# A nanobody against a RelE/StbE family toxin

The site on this target, a bacterial mRNA interferase toxin of the RelE/StbE family, poses a problem of mixed chemistry. Nonpolar side chains share a helix face with lysines and an aspartate, and beside that helix runs a strand with backbone groups available for hydrogen bonding. A binder has to cover the greasy surface while leaving the charged and polar groups either a partner or access to water.

The target sequence is: MTASFTLRFRKQYQKLSKHRQAKFDKQLAFLLSNLRHPSLRAKKYDEAQDIWQARVDDDYRFYFKIQGDLYILLSIIPHPK

The starting binder is a nanobody of 123 residues: QWQLVESGGGLVQAGGSLRLSCTASGFIHDIYFAGWYRQTAGNEREWVAFIGDDGITSYADSVKGRFTISRDNAKNTVYLQMNSLKPEDTAVYYCAALERTVTGDIELVRFYWGQGTPVTVSS

Here is the predicted structure of the unmutated complex.
């Protein structure tokens, strides 16, 4: 499995603390090895555009599309309450 | 061809120690995140530990305090020191790594598995 990153995602990632970056890197490893890993809580977020949501930690989520064996990382932002 | 090669597995009695090594070989891009998984027969591979290029580590609850992950970037090698081994730690241990490739504006991350190294902990 391979991940690619939008410019938007890359900018958002760079603004994160090192600790949250490490949390995301762990979740990315889970995503690329097993989409159904329980820690991800991966689910469809926008059915019309086939956008998925997964967990970084309690406060942050990331959003992606799936095209075959490619994951396209779109954004990483605080979780709306 | 780029691949991960594990070594250091074997048979050990409960309470003993082993040190696993994982070395990337071939033409190597930037490996920024690496770790270990393990698998028992009939089960999915379970995560054990990760280490980032900044040295930040994480561990599964079942191994905290007993296992230590480390890396030597000069040797392109990741280690797993396993102490106080229990029969429940018996598994095939797999190295895993994220390779990052940046070409112009394109950034890709690929996940790689090693071939596995068996560890048996006898009671």
């Amino acid at each position: 499995m391979t991940a690619s990153f939008t410019l938007r995602f890359r900018k958002q990632y760079q603004k994160l603390s090192k600790h949250r970056q490490a949390k995301f890197d762990k979740q990315l490893a889970f995503l690329l090895s097993n989409l159904r890993h329980p820690s991800l809580r991966a689910k469809k977020y926008d059915e019309a555009q086939d956008i998925w949501q997964a967990r970084v930690d309690d406060d942050y989520r990331f959003y992606f599309k799936i095209q075959g064996d490619l994951y396209i990382l779109l954004s990483i932002i605080p979780h709306p309450k | 061809q780029w691949q991960l090669v594990e070594s250091g597995g074997g048979l050990v009695q409960a309470g003993g120690s082993l040190r696993l090594s994982c070395t990337a070989s071939g033409f190597i891009h930037d490996i920024y995140f690496a770790g270990w998984y393990r698998q028992t027969a009939g089960n999915e591979r379970e995560w054990v530990a990760f280490i980032g290029d900044d040295g930040i580590t994480s561990y599964a609850d079942s191994v905290k305090g007993r296992f230590t992950i480390s890396r030597d970037n000069a040797k392109n090698t990741v280690y797993l020191q396993m102490n106080s081994l229990k029969p429940e730690d018996t598994a095939v241990y797999y190295c895993a790594a994220l390779e990052r490739t940046v070409t112009g504006d394109i950034e890709l991350v690929r996940f790689y598995w090693g071939q596995g190294t068996p560890v048996t902990v006898s009671s």

All structures and binding effects here are computed with a model, and none is measured. Residues are numbered sequentially along each chain, without an antibody numbering scheme. Each candidate is made from, and compared with, the best design so far, called the baseline.

1. L98F and V109L enlarge two residues in the binder's CDR3 loop. Leu98 rests against target Leu28 and Ala29, while Val109 touches target Phe5 and Leu28 and pairs its backbone with that of Ala3. The pair is predicted to diminish binding greatly. No reliable pose emerges, so the new contacts are unknown. Crowding near target Leu28 is plausible, but neither mutation can be singled out.

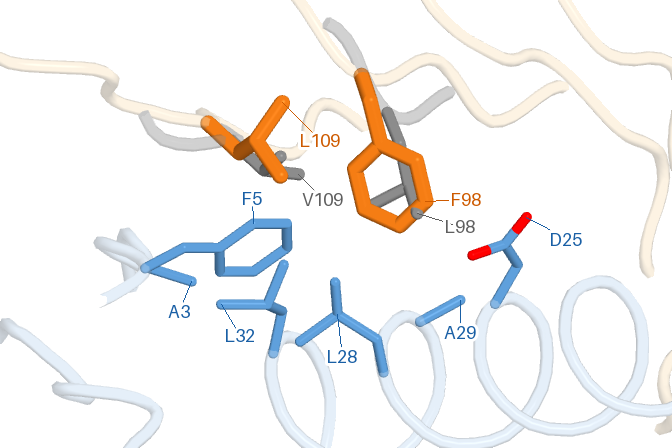
V109L and L98F beside target Ala3, Phe5, Leu28 and Ala29, with old side chains in gray, new ones in orange and target residues in blue. Only one of the repeated predictions is pictured each time, with dashes for its possible hydrogen bonds; only those that persist from model to model count as bonds in the text.

2. F111L replaces a CDR3 phenylalanine that lies against target Ala29, Leu32 and Ser33 and shares a backbone hydrogen bond with Met1. This mutation is predicted to be deleterious. Leucine still reaches Leu32 and Ser33 but loses Ala29 and the Met1 bond. Those losses seem to outweigh a new backbone hydrogen bond between binder Glu107 and target Phe5.

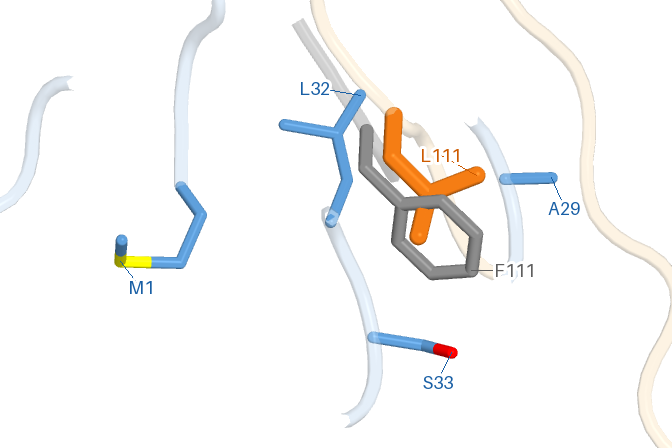
F111L with target Met1, Ala29, Leu32 and Ser33.

3. S58N puts a short amide in CDR2, where serine only grazes target Lys26. The candidate is predicted to diminish binding. Asn58 makes fuller contact with Lys26, and binder Glu44 gains a hydrogen bond to target Asn34. These added contacts do not explain the decline.

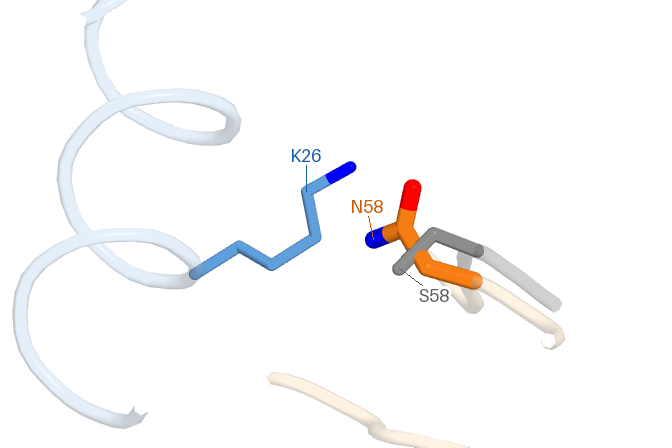
S58N next to target Lys26.

4. F33S removes a CDR1 ring that covers Asp25, Lys26 and Ala29 on the target helix. The effect is predicted to be strongly deleterious. Serine just brushes Asp25. Binder Phe50 trades target Ala29 and Phe30 for Asp25, and binder Tyr37 loses its hydrogen bond to target Ser33. Bulk at binder position 33 probably both covers the helix and holds neighboring side chains in place.

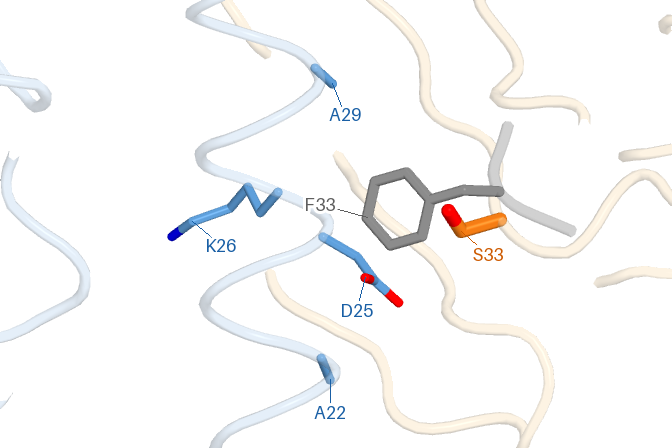
F33S facing target Ala22, Asp25, Lys26 and Ala29.

5. F33K and F111Q exchange two binder rings for polar side chains. Phe33 contacts target Asp25, Lys26 and Ala29, and Phe111 continues along the helix over Ala29, Leu32 and Ser33. Together the mutations are predicted to diminish binding sharply. The complex cannot be placed with confidence. A likely cause is the loss of nonpolar cover on both sides of target Ala29, though each mutation's share is unknown.

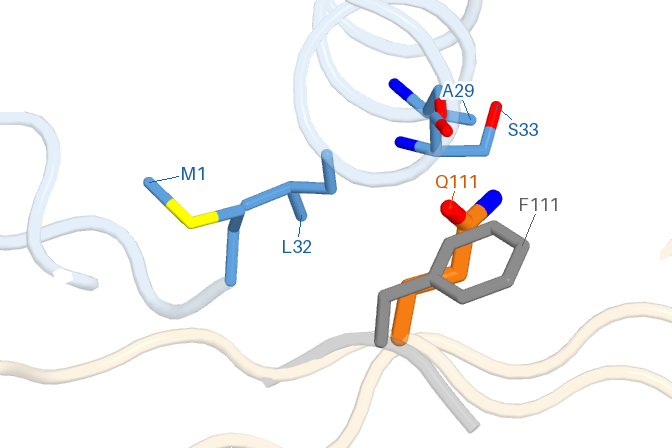
F111Q with target Met1, Ala29, Leu32 and Ser33.

6. F33I swaps the ring over target Asp25, Lys26 and Ala29 for a branched aliphatic side chain. It is predicted to be neutral, and the baseline keeps Phe33. Isoleucine touches only Asp25, while binder Tyr32 gains hydrogen bonds to target Tyr13 and Asp25, and binder Glu44 bonds to target Asn34. Set against serine, this suggests that nonpolar bulk matters more here than aromaticity, although the new bonds may also compensate.

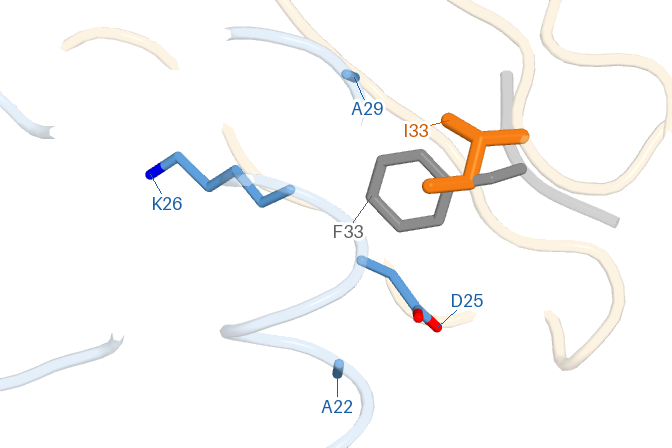
F33I beside target Ala22, Asp25, Lys26 and Ala29.

7. F33K is combined with V109S. Binder Phe33 sits over target Asp25, Lys26 and Ala29, and binder Val109 lies between target Phe5 and Leu28, its backbone bonded to Ala3. The combination is predicted to be highly deleterious. There is no dependable pose to inspect. Both mutations remove nonpolar surface, which may explain the result, but lysine's own effect cannot be separated from that of its partner.

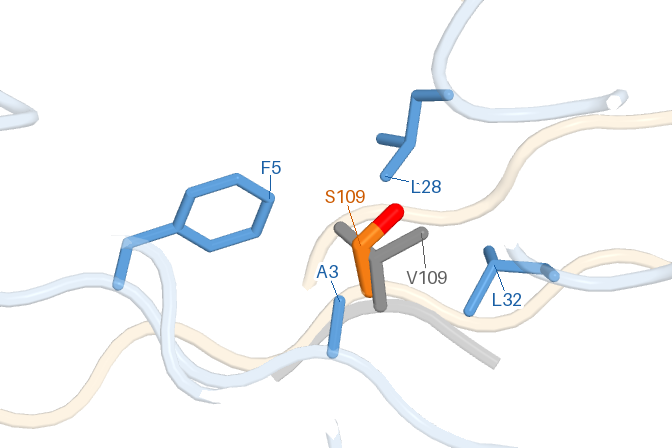
V109S among target Ala3, Phe5, Leu28 and Leu32.

8. Y32L alters a CDR1 tyrosine that leans on target Asp25. The mutation is predicted to diminish binding severely. Leucine finds no lasting contact with the target. Although binder Tyr37 settles against target Ser33, binder Phe33, Ile56 and Leu98 lose touch with target Ala29, Ala22 and Leu28, respectively. Such scattered losses suggest that the tyrosine helps to seat all three CDR loops.

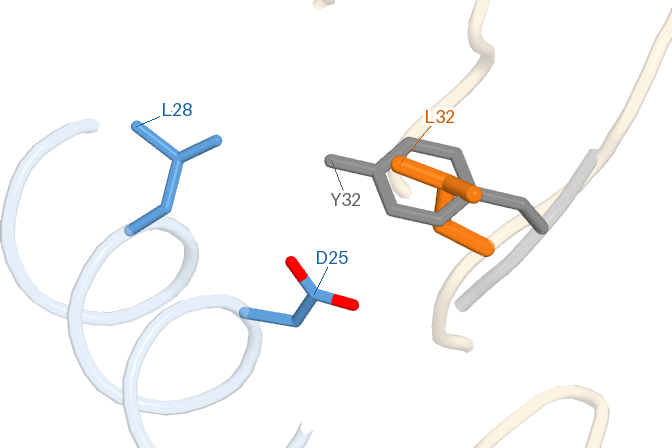
Y32L near target Asp25 and Leu28.

9. F33M and R110N change the CDR1 ring over target Asp25, Lys26 and Ala29 and a CDR3 arginine that touches target Thr2. Binding is predicted to be essentially unchanged, so neither mutation is kept. Binder Met33 contacts only Asp25, and Asn110 hydrogen-bonds to Thr2. This fits a tolerance for sizable nonpolar residues at position 33, though the two effects could offset each other.

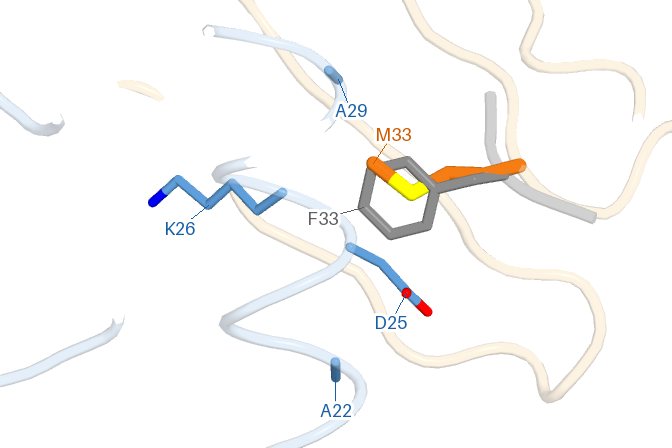
F33M opposite target Ala22, Asp25, Lys26 and Ala29.

10. S58Q places a longer amide at the CDR2 serine that skims target Lys26. This is predicted to boost binding, and the candidate becomes the baseline. Gln58 lies along target Ala22 and Lys26 and hydrogen-bonds to the Ala22 backbone. Binder Ile56 also reaches target Lys18, while binder Tyr32 and Phe33 lose contact with target Asp25 and Ala29, respectively, and binder Tyr37 loses its bond to target Ser33. Glutamine is one methylene longer than asparagine, which probably lets it reach a backbone group that the shorter amide cannot.

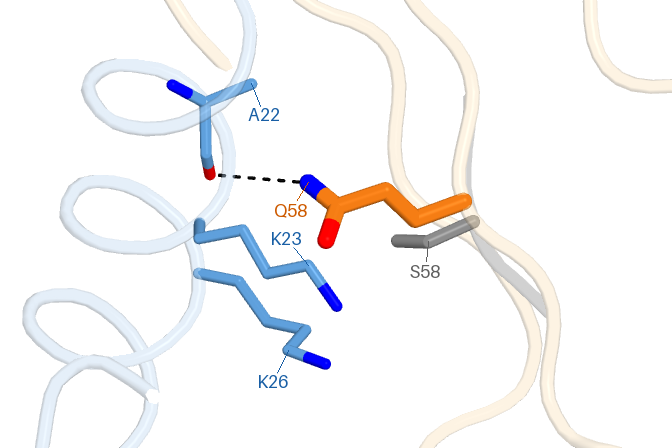
S58Q with target Ala22, Lys23 and Lys26.

11. F33D introduces a carboxylate where the binder's ring now touches target Asp25 and Lys26. It is predicted to be severely deleterious. Binder Asp33 sits close to target Asp25, so repulsion between like charges probably compounds the loss of bulk. Binder Phe50 gains contact with Asp25, but binder Ile56, Leu98 and Arg110 part from target Lys18, Leu28 and Thr2, respectively.

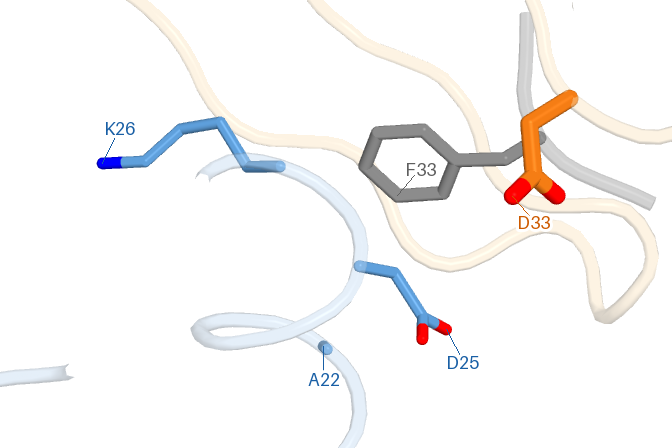
F33D beside target Ala22, Asp25 and Lys26.

12. I56Y and E107W add aromatic rings to CDR2 and CDR3. Binder Ile56 touches target Lys18 and Ala22. Binder Glu107 touches target Phe5, and its initial salt bridge to target Arg10 is absent from this baseline. The pair is predicted to diminish binding. Tyr56 contacts target His19 and Ala22, hydrogen-bonding to the histidine, while Trp107 bonds to the Phe5 backbone and spreads over target Phe5, Arg10, Tyr13 and Gln14. However, binder Phe50 loses target Ala29, Gln58 loses target Lys26, and Leu98 shifts from target Leu28 to Asp25. One or both rings may gain contacts at the rim at the expense of the central fit.

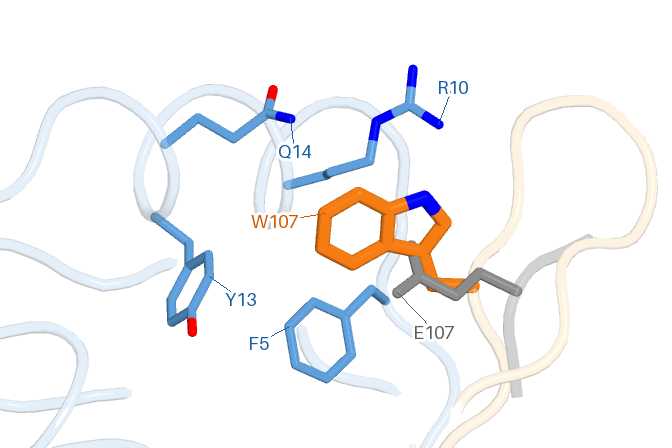
E107W with target Phe5, Arg10, Tyr13 and Gln14.

13. L98W enlarges the CDR3 leucine that meets target Leu28 and Ala29. This single mutation is predicted to diminish binding greatly. Tryptophan retains only Ala29, and binder Ile56 and Phe111 lose target Ala22 and Ala29, respectively. The indole is probably too large to let the surfaces close, a reading that also fits the earlier candidate containing L98F.

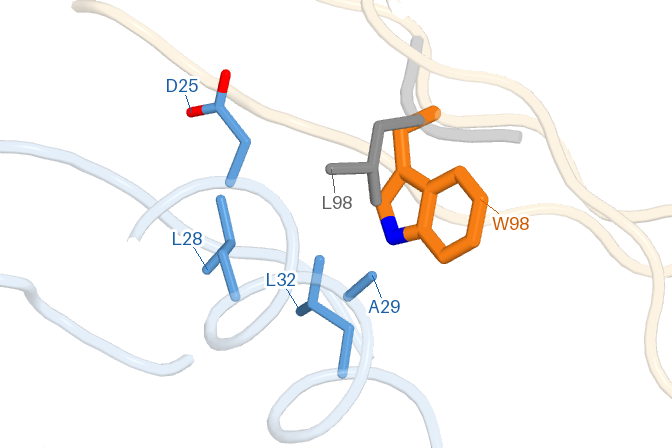
L98W against target Asp25, Leu28, Ala29 and Leu32.

14. E107V replaces the CDR3 glutamate beside target Phe5 with a small, branched, nonpolar residue. The mutation is predicted to be beneficial and joins S58Q in the baseline. Val107 contacts target Phe5 and Arg10 and pairs its backbone with that of Phe5. Binder Tyr32 regains target Asp25, and binder Ile56 reaches target His19. Valine favors extended backbones and may steady the pairing of CDR3 with the target strand. The same backbone bond appears in some poorer candidates, so it is unlikely to be the whole explanation.

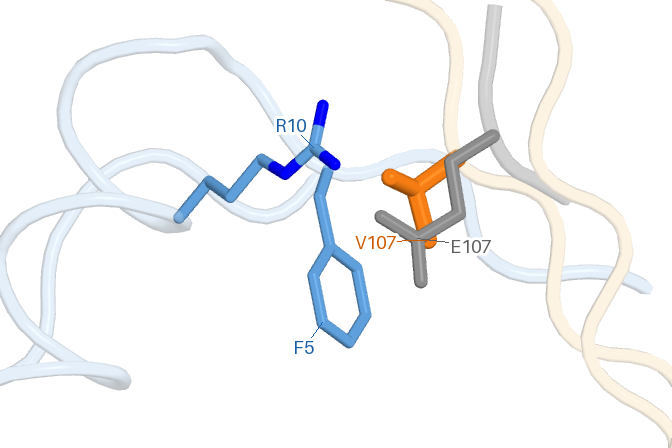
E107V beside target Phe5 and Arg10.

15. I28K and D54S change two peripheral binder residues. Ile28 in CDR1 has no persistent target contact, and Asp54 in CDR2 only brushes target Lys18. Together they are predicted to boost binding, and both enter the baseline. Binder Lys28 still makes no lasting contact, and Ser54 remains at the fringe of Lys18, so the contacts do not account for the gain. Altered charge or loop preferences could contribute, and neither mutation can be credited alone.

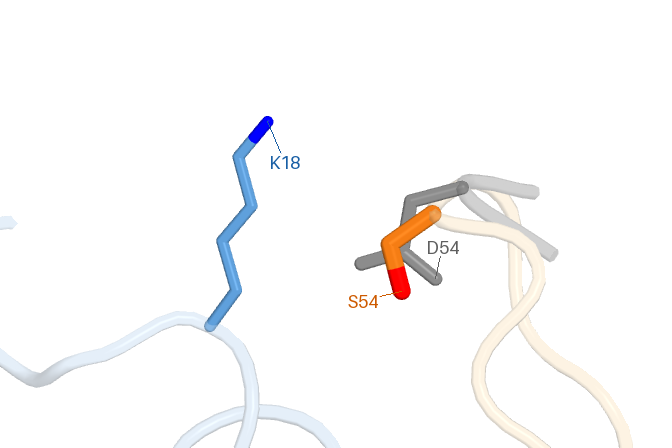
D54S near target Lys18.

16. F111L returns in the updated baseline, where binder Phe111 still covers target Ala29, Leu32 and Ser33 but lacks the backbone bond to Met1. Here it is predicted to be neutral, and Phe111 stays. Leucine again keeps only Leu32 and Ser33. Binder Phe50 loses target Ala29, and the backbone of binder Asp105 loses its hydrogen bond to target Arg10. The mutation may cost less than in candidate 2 because there is no Met1 bond left to lose.

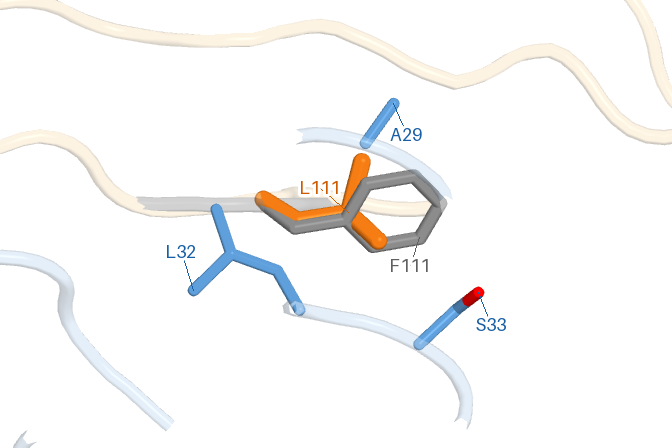
F111L with target Ala29, Leu32 and Ser33.

The best design is candidate 15, which carries I28K, D54S, S58Q and E107V. It is predicted to bind far better than the starting nanobody, and its interface is modelled with confidence.

Its sequence is: QWQLVESGGGLVQAGGSLRLSCTASGFKHDIYFAGWYRQTAGNEREWVAFIGDSGITQYADSVKGRFTISRDNAKNTVYLQMNSLKPEDTAVYYCAALERTVTGDIVLVRFYWGQGTPVTVSS

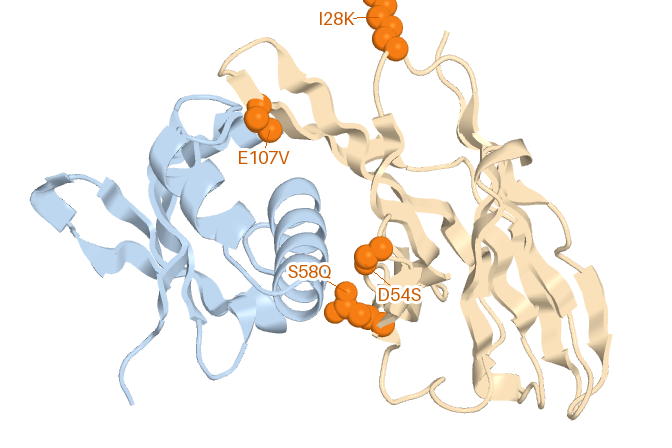
The whole final complex, with the target in pale blue, the binder in pale orange and the side chains that differ from the start as orange spheres.

Over the target helix, the predictions favor a closely fitted nonpolar surface, supplied by binder Phe33, Tyr37, Trp47, Phe50, Ile56, Leu98 and Phe111. Position 33 calls for hydrophobic bulk, with isoleucine and perhaps methionine able to stand in for phenylalanine. Tyrosine is preferred to leucine at 32, and leucine to a large ring at 98. Phenylalanine is the safer choice at 111, where tolerance for leucine depends on the background. At 58, glutamine has the length to hydrogen-bond to the helix backbone.

Along the target strand, the predictions favor backbone pairing by CDR3, with compact valines at binder positions 107 and 109 against target Phe5. At the periphery they favor binder Lys28 and Ser54 as a pair, for reasons that remain unclear. They argue against small polar or charged residues at binder position 33, particularly an acid beside target Asp25, against replacing several nonpolar contacts with polar ones, and against added bulk that disturbs the fit around target Leu28 and Ala29.